Minibinder design against carbon monoxide dehydrogenase subunit G

This site on carbon monoxide dehydrogenase subunit G, from a Chloroflexota bacterium, mixes exposed nonpolar side chains with arginines across a helical face and neighboring loops. The chemical problem was to cover the greasy parts while leaving the charged ones access to water or a polar partner. All structures and binding outcomes here were predicted by computer, not measured.

Target sequence: MWGWVVRIHGEHRFELPRSVVWTHLQSPASLRQAIPGCTAFDEVAPGTWELAADVGIGPVRGAFTGRVELKDREPESRYTLVASAQGRPGGGTGEAAIELTDDGGGTRLRYEADVTVRGAVARVGSRLLAASARTMARQFFDAIERSASEATERGAVR

Starting binder, 65 residues: PLELEAIKRALFLAAAKAYFRRKGISEDDDDDDEAERAFREFIRLFNEWWARNSGGEGDSFPFPQ

The predicted pose of the binder on its target:
Amino acid sequence: MWGWVVRIHGEHRFELPRSVVWTHLQSPASLRQAIPGCTAFDEVAPGTWELAADVGIGPVRGAFTGRVELKDREPESRYTLVASAQGRPGGGTGEAAIELTDDGGGTRLRYEADVTVRGAVARVGSRLLAASARTMARQFFDAIERSASEATERGAVR
Amino acid sequence: PLELEAIKRALFLAAAKAYFRRKGISEDDDDDDEAERAFREFIRLFNEWWARNSGGEGDSFPFPQ
Repeated sequence: MWGWVVRIHGEHRFELPRSVVWTHLQSPASLRQAIPGCTAFDEVAPGTWELAADVGIGPVRGAFTGRVELKDREPESRYTLVASAQGRPGGGTGEAAIELTDDGGGTRLRYEADVTVRGAVARVGSRLLAASARTMARQFFDAIERSASEATERGAVR
Repeated sequence: PLELEAIKRALFLAAAKAYFRRKGISEDDDDDDEAERAFREFIRLFNEWWARNSGGEGDSFPFPQ
């Protein structure tokens, strides 16, 4: 009974070229840095990691373990992210289609995800769950952009 | 005792739902940017409120309207 499919979609604009954004979205170091509270991020197969994180929304924190897989990669254009996570408040699984396009010298990222949630987290309702997920996605992409911008600046300042 | 964190989680969830209701954000609303902005604002307000109550001020949560 407690298996809700929540559709989440959104977008993010980076002030960086697609090739740079793509590189950092595929970089384990960038991914680890962008996952707040990440305490473990171990590759278990090519493009697949097991992770542990102490994740928070506002003042509420929880410990989660999970798995992330990147697949169906079309360089600089699109890929699929498959993830699962489990923690005390509940868990979930999800699959996101991620696409990158040029946008006036920068990059537009669009994502569409189907997420199944279980346990206590399912009680938050679809609007709050989607809003919280979009907030977390924004934080993640902002962190990726910071990492990418710092790397680009180091390379440009020779 | 058991978990100040468990109490905080319950309060956070209840307050978040009430906040969305008072902002008029319904399941039929398709303005996802509005919902996200409201949630981020709620987080800020809840954090400020929680800090004040932990510091001994004791104000009620500032629901919109």

The binder faced the site with two helices and their connecting loop. A script chose the substitutions, always applying them to the best design so far.

1. Lys17Asp and Pro64Asp came first. Lys17, in the first helix, had packed against target Val124 and Leu128 and hydrogen-bonded to the backbone of target Arg123; Pro64, in the tail, had no lasting contact. Against the starting design, the variant was predicted to be worse. It had no reliable binding pose. Aspartate may have been too short to cover that nonpolar patch, though the substitutions were not separated.

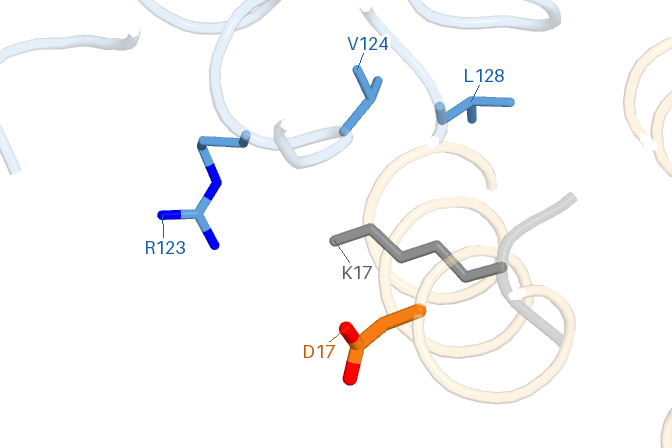
Lys17Asp near target Arg123, Val124 and Leu128, with the old side chain gray, the new one orange and target residues blue. These views use one predicted model apiece and draw its polar contacts as dashes; the text follows the consensus of the predictions, so the two can differ.

2. Asp32Leu, in the second helix, replaced a residue that hydrogen-bonded to target His9, formed a salt bridge with target Arg127 and lay against target Arg134. The substitution helped predicted binding and was kept. Leucine packed on target His9 and binder Ile25 settled against target Arg127, while hydrogen bonds from binder Lys8 and Ser26 disappeared. Nonpolar packing apparently outweighed the polar contacts, perhaps because burying aspartate costs it its water.

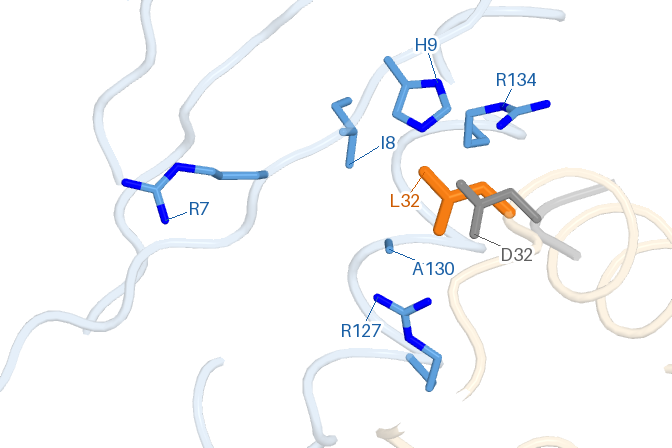
Asp32Leu near target Ile8, His9, Arg127 and Arg134.

3. Leu13Met, Glu27Leu and Phe46Leu were combined. Leu13 had grazed target Val124, loop residue Glu27 had hydrogen-bonded to target Ser126 and rested on target Arg127, and Phe46 had touched target Pro59. With these in place, the binder was predicted to fall far short of the best design so far. No dependable pose emerged. Losing the glutamate's hydrogen bond was one plausible cause.

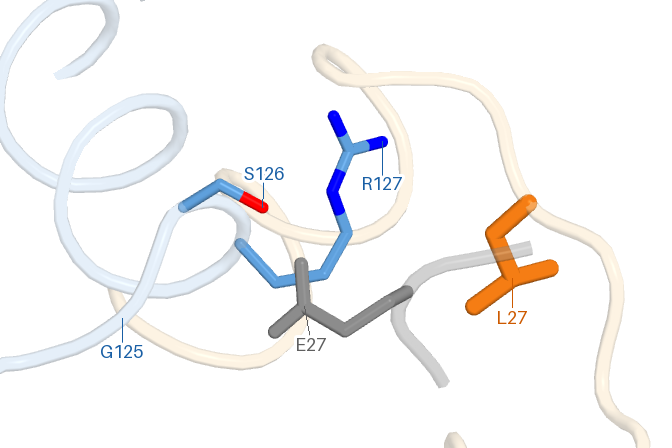
Glu27Leu, overlaid on the earlier pose, near target Gly125, Ser126 and Arg127.

4. Lys8His, Arg9Asn and Lys17Met altered first-helix residues that had contacted target Pro59, Val60 and Val124, respectively. Relative to the best design so far, predicted binding improved, and all three were carried forward. His8 hydrogen-bonded to target Arg61, Asn9 bonded to that residue's backbone, and Met17 covered target Val124 and Leu128. The new bonds, the nonpolar cover and the reduced positive charge beside an arginine-rich surface could each have contributed.

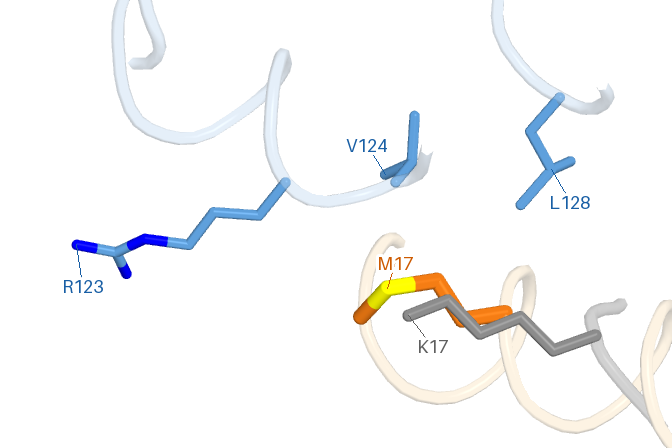
Lys17Met near target Arg123, Val124 and Leu128.

5. Asn9Asp and Ala16Glu added acids to the first helix. Asn9 had touched target Val60 and bonded to the target Arg61 backbone, while Ala16 had sat against target Leu128. The predicted result was far worse than the best design so far. The model could not place the binder confidently. Aspartate cannot donate a side-chain hydrogen bond, and glutamate probably pressed a charge against the leucine; either might have been responsible.

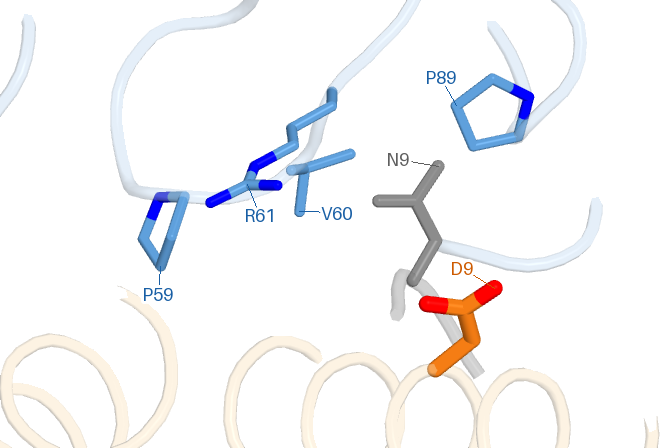
Asn9Asp, overlaid on the earlier pose, near target Pro59, Val60 and Arg61.

6. Ile7Arg, Ala35Leu and Glu57Pro followed. Ala35, in the second helix, had just reached target Ala131, and the others had no persistent contact. Together they hurt predicted binding. Leu35 packed on target Arg127 and Ala131, but binder His8, Phe12 and Ala16 lost contact with target Pro59, Val60 and Leu128, respectively. The second helix may have gained at the expense of the first.

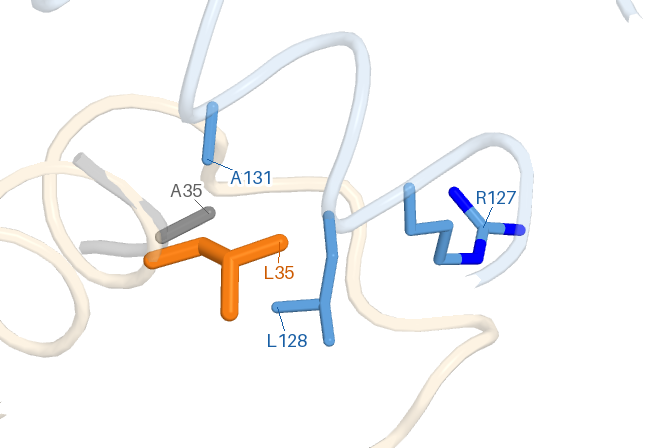
Ala35Leu near target Arg127, Leu128 and Ala131.

7. Ala16Arg and Ile25Glu replaced the alanine against target Leu128 and a loop residue whose backbone bonded to target Arg127. So changed, the binder was expected to underperform the best design so far by a wide margin. Its pose was uncertain. Designs with either charge at position 16 had now fared badly, suggesting a tight nonpolar spot, although neither substitution was tested alone.

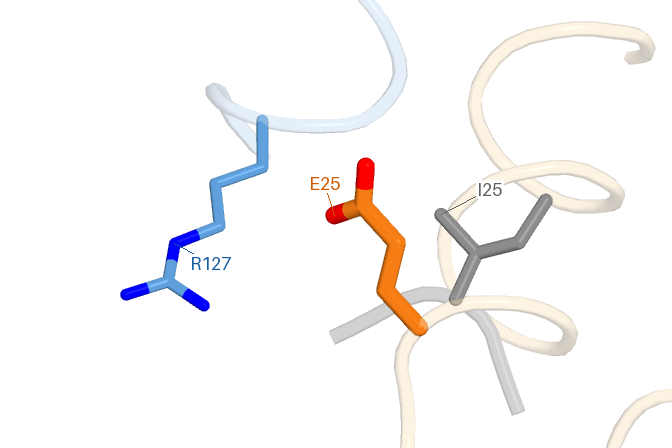
Ile25Glu beside target Arg127.

8. Glu27Trp changed only the loop glutamate, which had hydrogen-bonded to the side chain and backbone of target Ser126 and leaned on target Arg127. Compared with the best design so far, predicted binding deteriorated sharply. No convincing pose remained. A bulky ring was probably a poor replacement for a flexible acid that accepted hydrogen bonds beside an arginine.

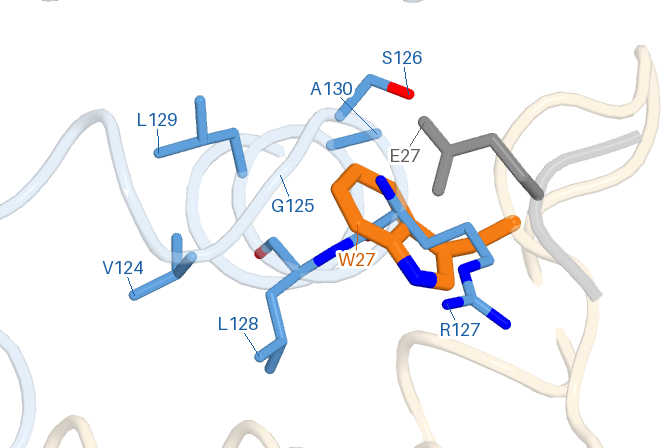
Glu27Trp, overlaid on the earlier pose, near target Ser126, Arg127 and Leu128.

9. Phe12Met, Leu13Phe and Met17Glu reworked the first helix. Phe12 had covered target Pro59 and Val60, Leu13 target Val121 and Val124, and Met17 target Val124 and Leu128. The variant was predicted to be about equivalent to the best design so far and was not kept. Met12 lost target Val60, but Phe13 picked it up. Glu17 preserved the packing and bonded to the target Gly125 backbone, suggesting that length mattered more than charge at that position.

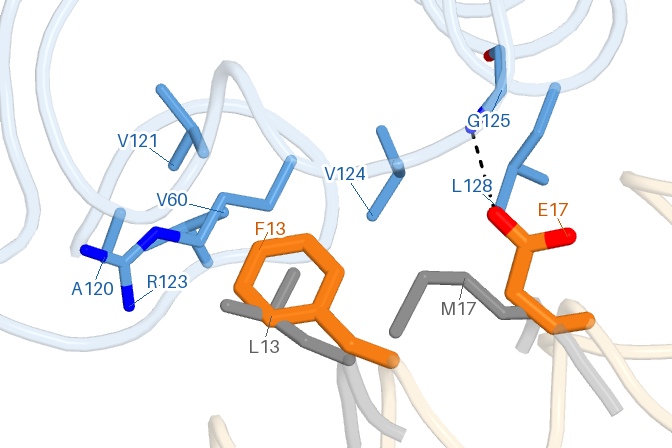
Leu13Phe and Met17Glu near target Val60, Val121, Val124, Gly125 and Leu128.

10. Ala35Leu and Glu57Pro were tried as a pair. Ala35 had only brushed target Ala131, and Glu57 had no regular contact. The pair helped computed binding and was retained. Leu35 lay against target Arg127 and Ala131, and binder Leu32 gained target Ile8, His9 and Arg134. Some first-helix contacts lapsed, but binder Ala16 stayed on target Leu128. Leu35 probably filled a gap, though Pro57 may have helped indirectly. Design 6 differed only by Ile7Arg, which therefore hurt in that setting without any steady contact of its own.

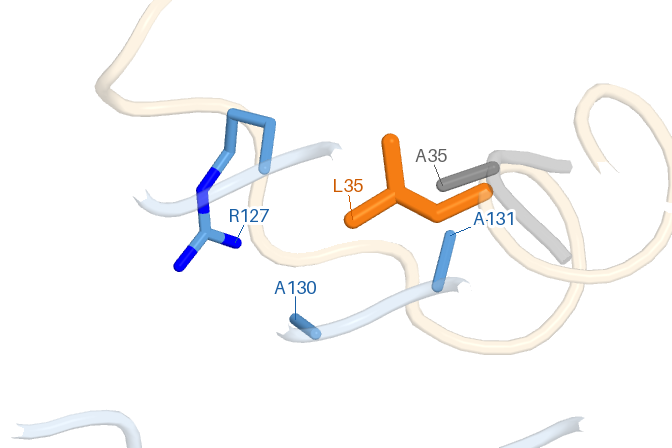
Ala35Leu near target Arg127, Ala130 and Ala131.

11. Phe20Tyr, Leu32Ala and Phe39His altered three nonpolar residues. Phe20 had packed on target Arg127, Leu128 and Ala131; Leu32 on target Ile8, His9 and Arg134; and Phe39 on target Pro59, Leu128, Ala131 and Ser132. With these substitutions, the binder was predicted to trail the best design so far badly. It could not be docked reliably. Each made its side chain smaller or more polar, probably weakening the nonpolar core of the interface.

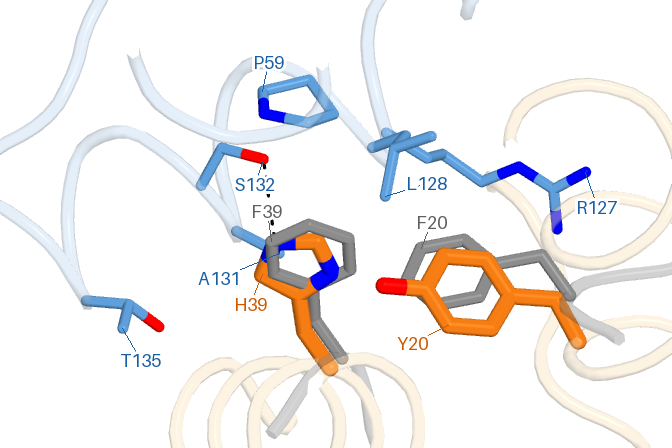
Phe39His and Phe20Tyr near target Pro59, Arg127, Leu128, Ala131 and Ser132.

12. Arg40Leu was paired with Phe63Leu. Arg40 had rested on target Thr135, near the like charge of target Arg138; Phe63 had no stable contact. Relative to the best design so far, modelled binding declined steeply. The pose shifted, Leu40 scarcely reached target Thr135, and binder Ala16 and Met17 left target Leu128. Any relief from repulsion was apparently outweighed by lost packing, or by an effect of Phe63Leu on the binder's fold.

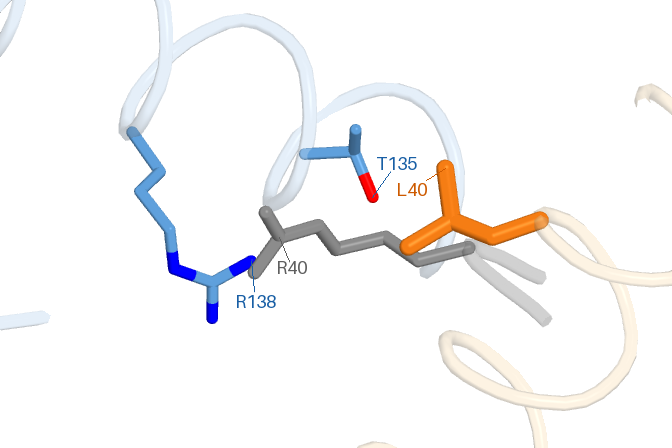
Arg40Leu near target Thr135 and Arg138.

13. Ile7Arg, Ala14Arg and Ala15Leu changed first-helix positions with no sustained target contact. The variant was predicted to be better than the best design so far and replaced it. The new side chains also stayed off the target, but binder Glu5 gained a salt bridge with target Arg88, and binder Phe39 reached target Thr135. The effect was presumably indirect, and the contacts did not explain why Arg7 was acceptable here but not in design 6.

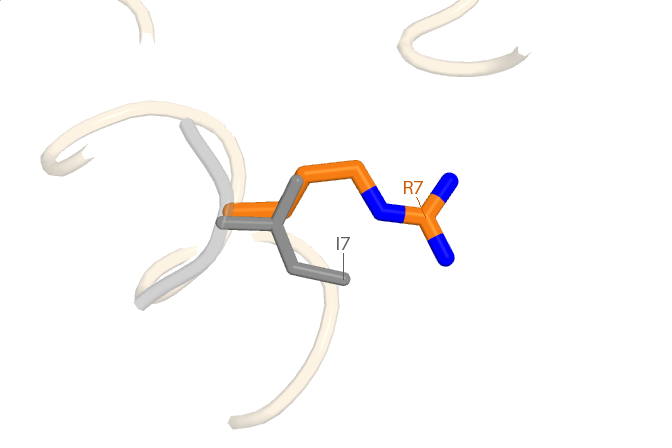
Ile7Arg, with no target residue close enough to be drawn.

14. His8Gln, Leu13Gln and Phe39Val came next. His8 had bonded to target Arg61, Leu13 had touched target Val60 and Val124, and Phe39 had spanned target Pro59, Leu128, Ala131, Ser132 and Thr135. The combination severely hurt predicted binding. No trustworthy pose was found. Valine probably could not fill the ring's space, and Gln13 would have put an amide against valines.

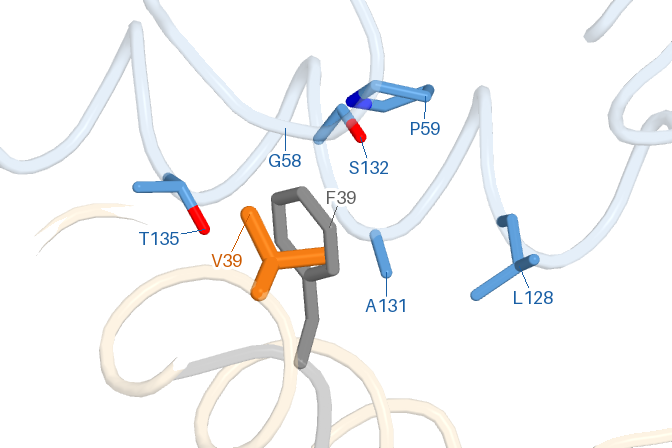
Phe39Val near target Pro59, Leu128, Ala131, Ser132 and Thr135.

15. Leu32Tyr and Glu36Gln modified the second helix. Leu32 had nestled among target Ile8, His9 and Arg134, and Glu36 had formed salt bridges with target Arg134 and Arg138. Carrying both, the binder was expected to do far worse than the best design so far. Its placement was unresolved. Neutral glutamine could not keep the salt bridges, and tyrosine may have been too large.

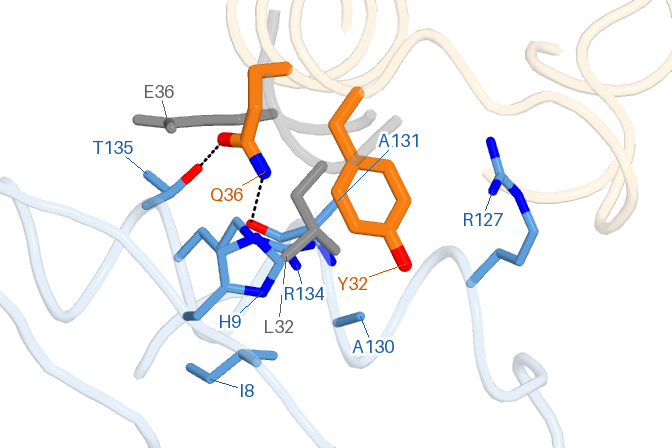
Glu36Gln and Leu32Tyr near target Ile8, His9, Arg134 and Thr135.

16. Asn9Trp, Phe20Met and Asp29Trp were made together. Asn9 had contacted target Val60 and Arg61, Phe20 had covered target Arg127, Leu128 and Ala131, and the Asp29 backbone had bonded to target Arg127. Against the best design so far, predicted binding dropped greatly. Both tryptophans kept their positions' hydrogen bonds, but Met20 touched only target Leu128. Binder His8 lost target Arg61 and binder Glu5 lost its salt bridge, perhaps crowded out by Trp9.

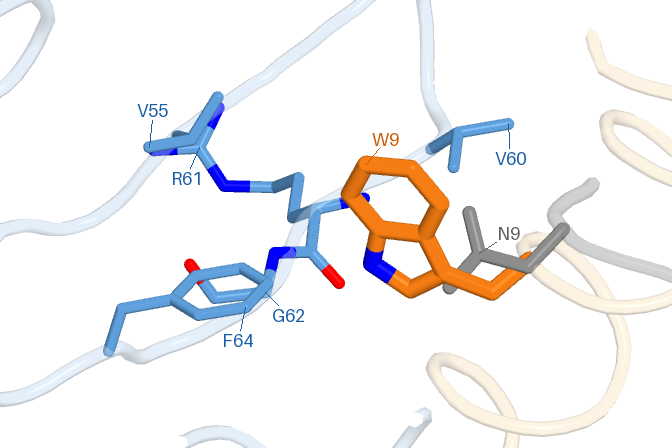
Asn9Trp near target Val60, Arg61 and Gly62.

17. Asn9Trp was combined with Glu27Tyr. Asn9 had lain along target Val60 and Arg61, while Glu27 by then only skimmed target Trp4 and Arg127. This pair was computed to be far worse than the best design so far. Tyr27 packed on target Arg127 and Trp9 kept the backbone bond, but binder His8 again lost target Arg61. That repetition pointed to bulk at position 9, although removing the acid at 27 may also have mattered.

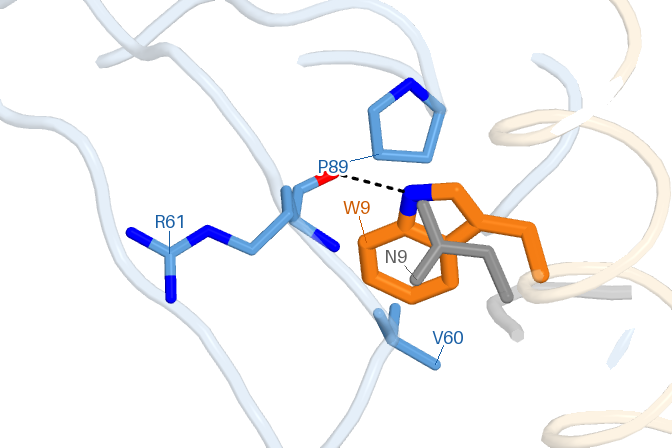
Asn9Trp near target Val60, Arg61 and Pro89.

18. Phe39His alone replaced the ring lying between target Pro59 and the helical patch around target Leu128 and Ala131. It hurt predicted binding heavily. The model settled on no clear pose. A smaller, polar ring probably covered this surface poorly, and this substitution could by itself have accounted for design 11.

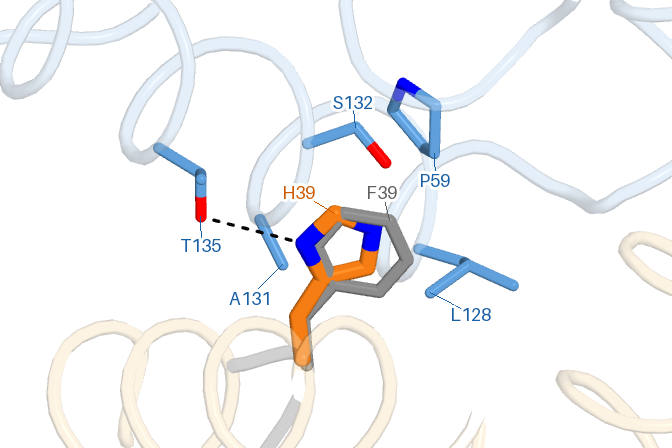
Phe39His near target Pro59, Leu128, Ala131, Ser132 and Thr135.

19. Phe12Met, Ala16Leu and Leu32Ile exchanged one nonpolar residue for another. Phe12 had touched target Pro59, Ala16 target Leu128, and Leu32 target Ile8, His9 and Arg134. With these in place, the binder was predicted to lag far behind the best design so far. No credible pose resulted. Met12 had been tolerated in design 9, so crowding by Leu16 or the different branching of Ile32 seemed likelier causes.

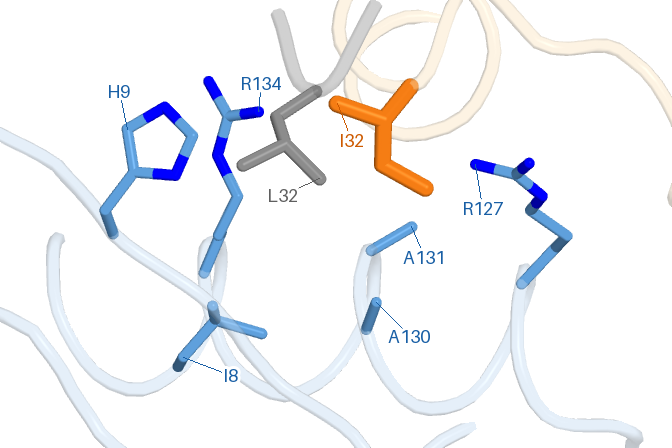
Leu32Ile near target Ile8, His9, Arg127 and Arg134.

Design 13 was the best overall, with a confidently modelled interface and far better predicted binding than the start. It carried Ile7Arg, Lys8His, Arg9Asn, Ala14Arg, Ala15Leu, Lys17Met, Asp32Leu, Ala35Leu and Glu57Pro.

Final binder: PLELEARHNALFLRLAMAYFRRKGISEDDDDLDELERAFREFIRLFNEWWARNSGGPGDSFPFPQ

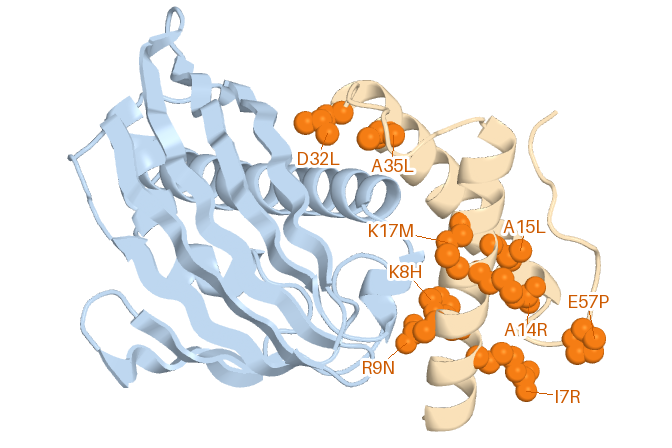
The final complex, with the target pale blue, the binder pale orange and side chains that differ from the start as orange spheres.

The predictions favored a closely fitted nonpolar center. Binder Phe39 and Phe20 covered the patch around target Leu128 and Ala131, supported by a small Ala16, a long side chain at 17 and nonpolar residues at 12 and 13. Leucines suited binder position 32, against target Ile8 and His9, and position 35, against target Arg127. At the edges, the favored design paired binder His8 and Asn9 with target Arg61, binder Glu5 with target Arg88, binder Asp33 with target Arg134, and binder Glu36 with target Arg134 and Arg138.

The clearest things to avoid, each tested alone, were histidine at binder position 39, tryptophan at 27 and aspartate in place of leucine at 32. Combined substitutions also argued, less directly, against enlarging Ala16, putting tryptophan at 9, replacing Phe20 or Leu32, and removing the acids at 27 and 36.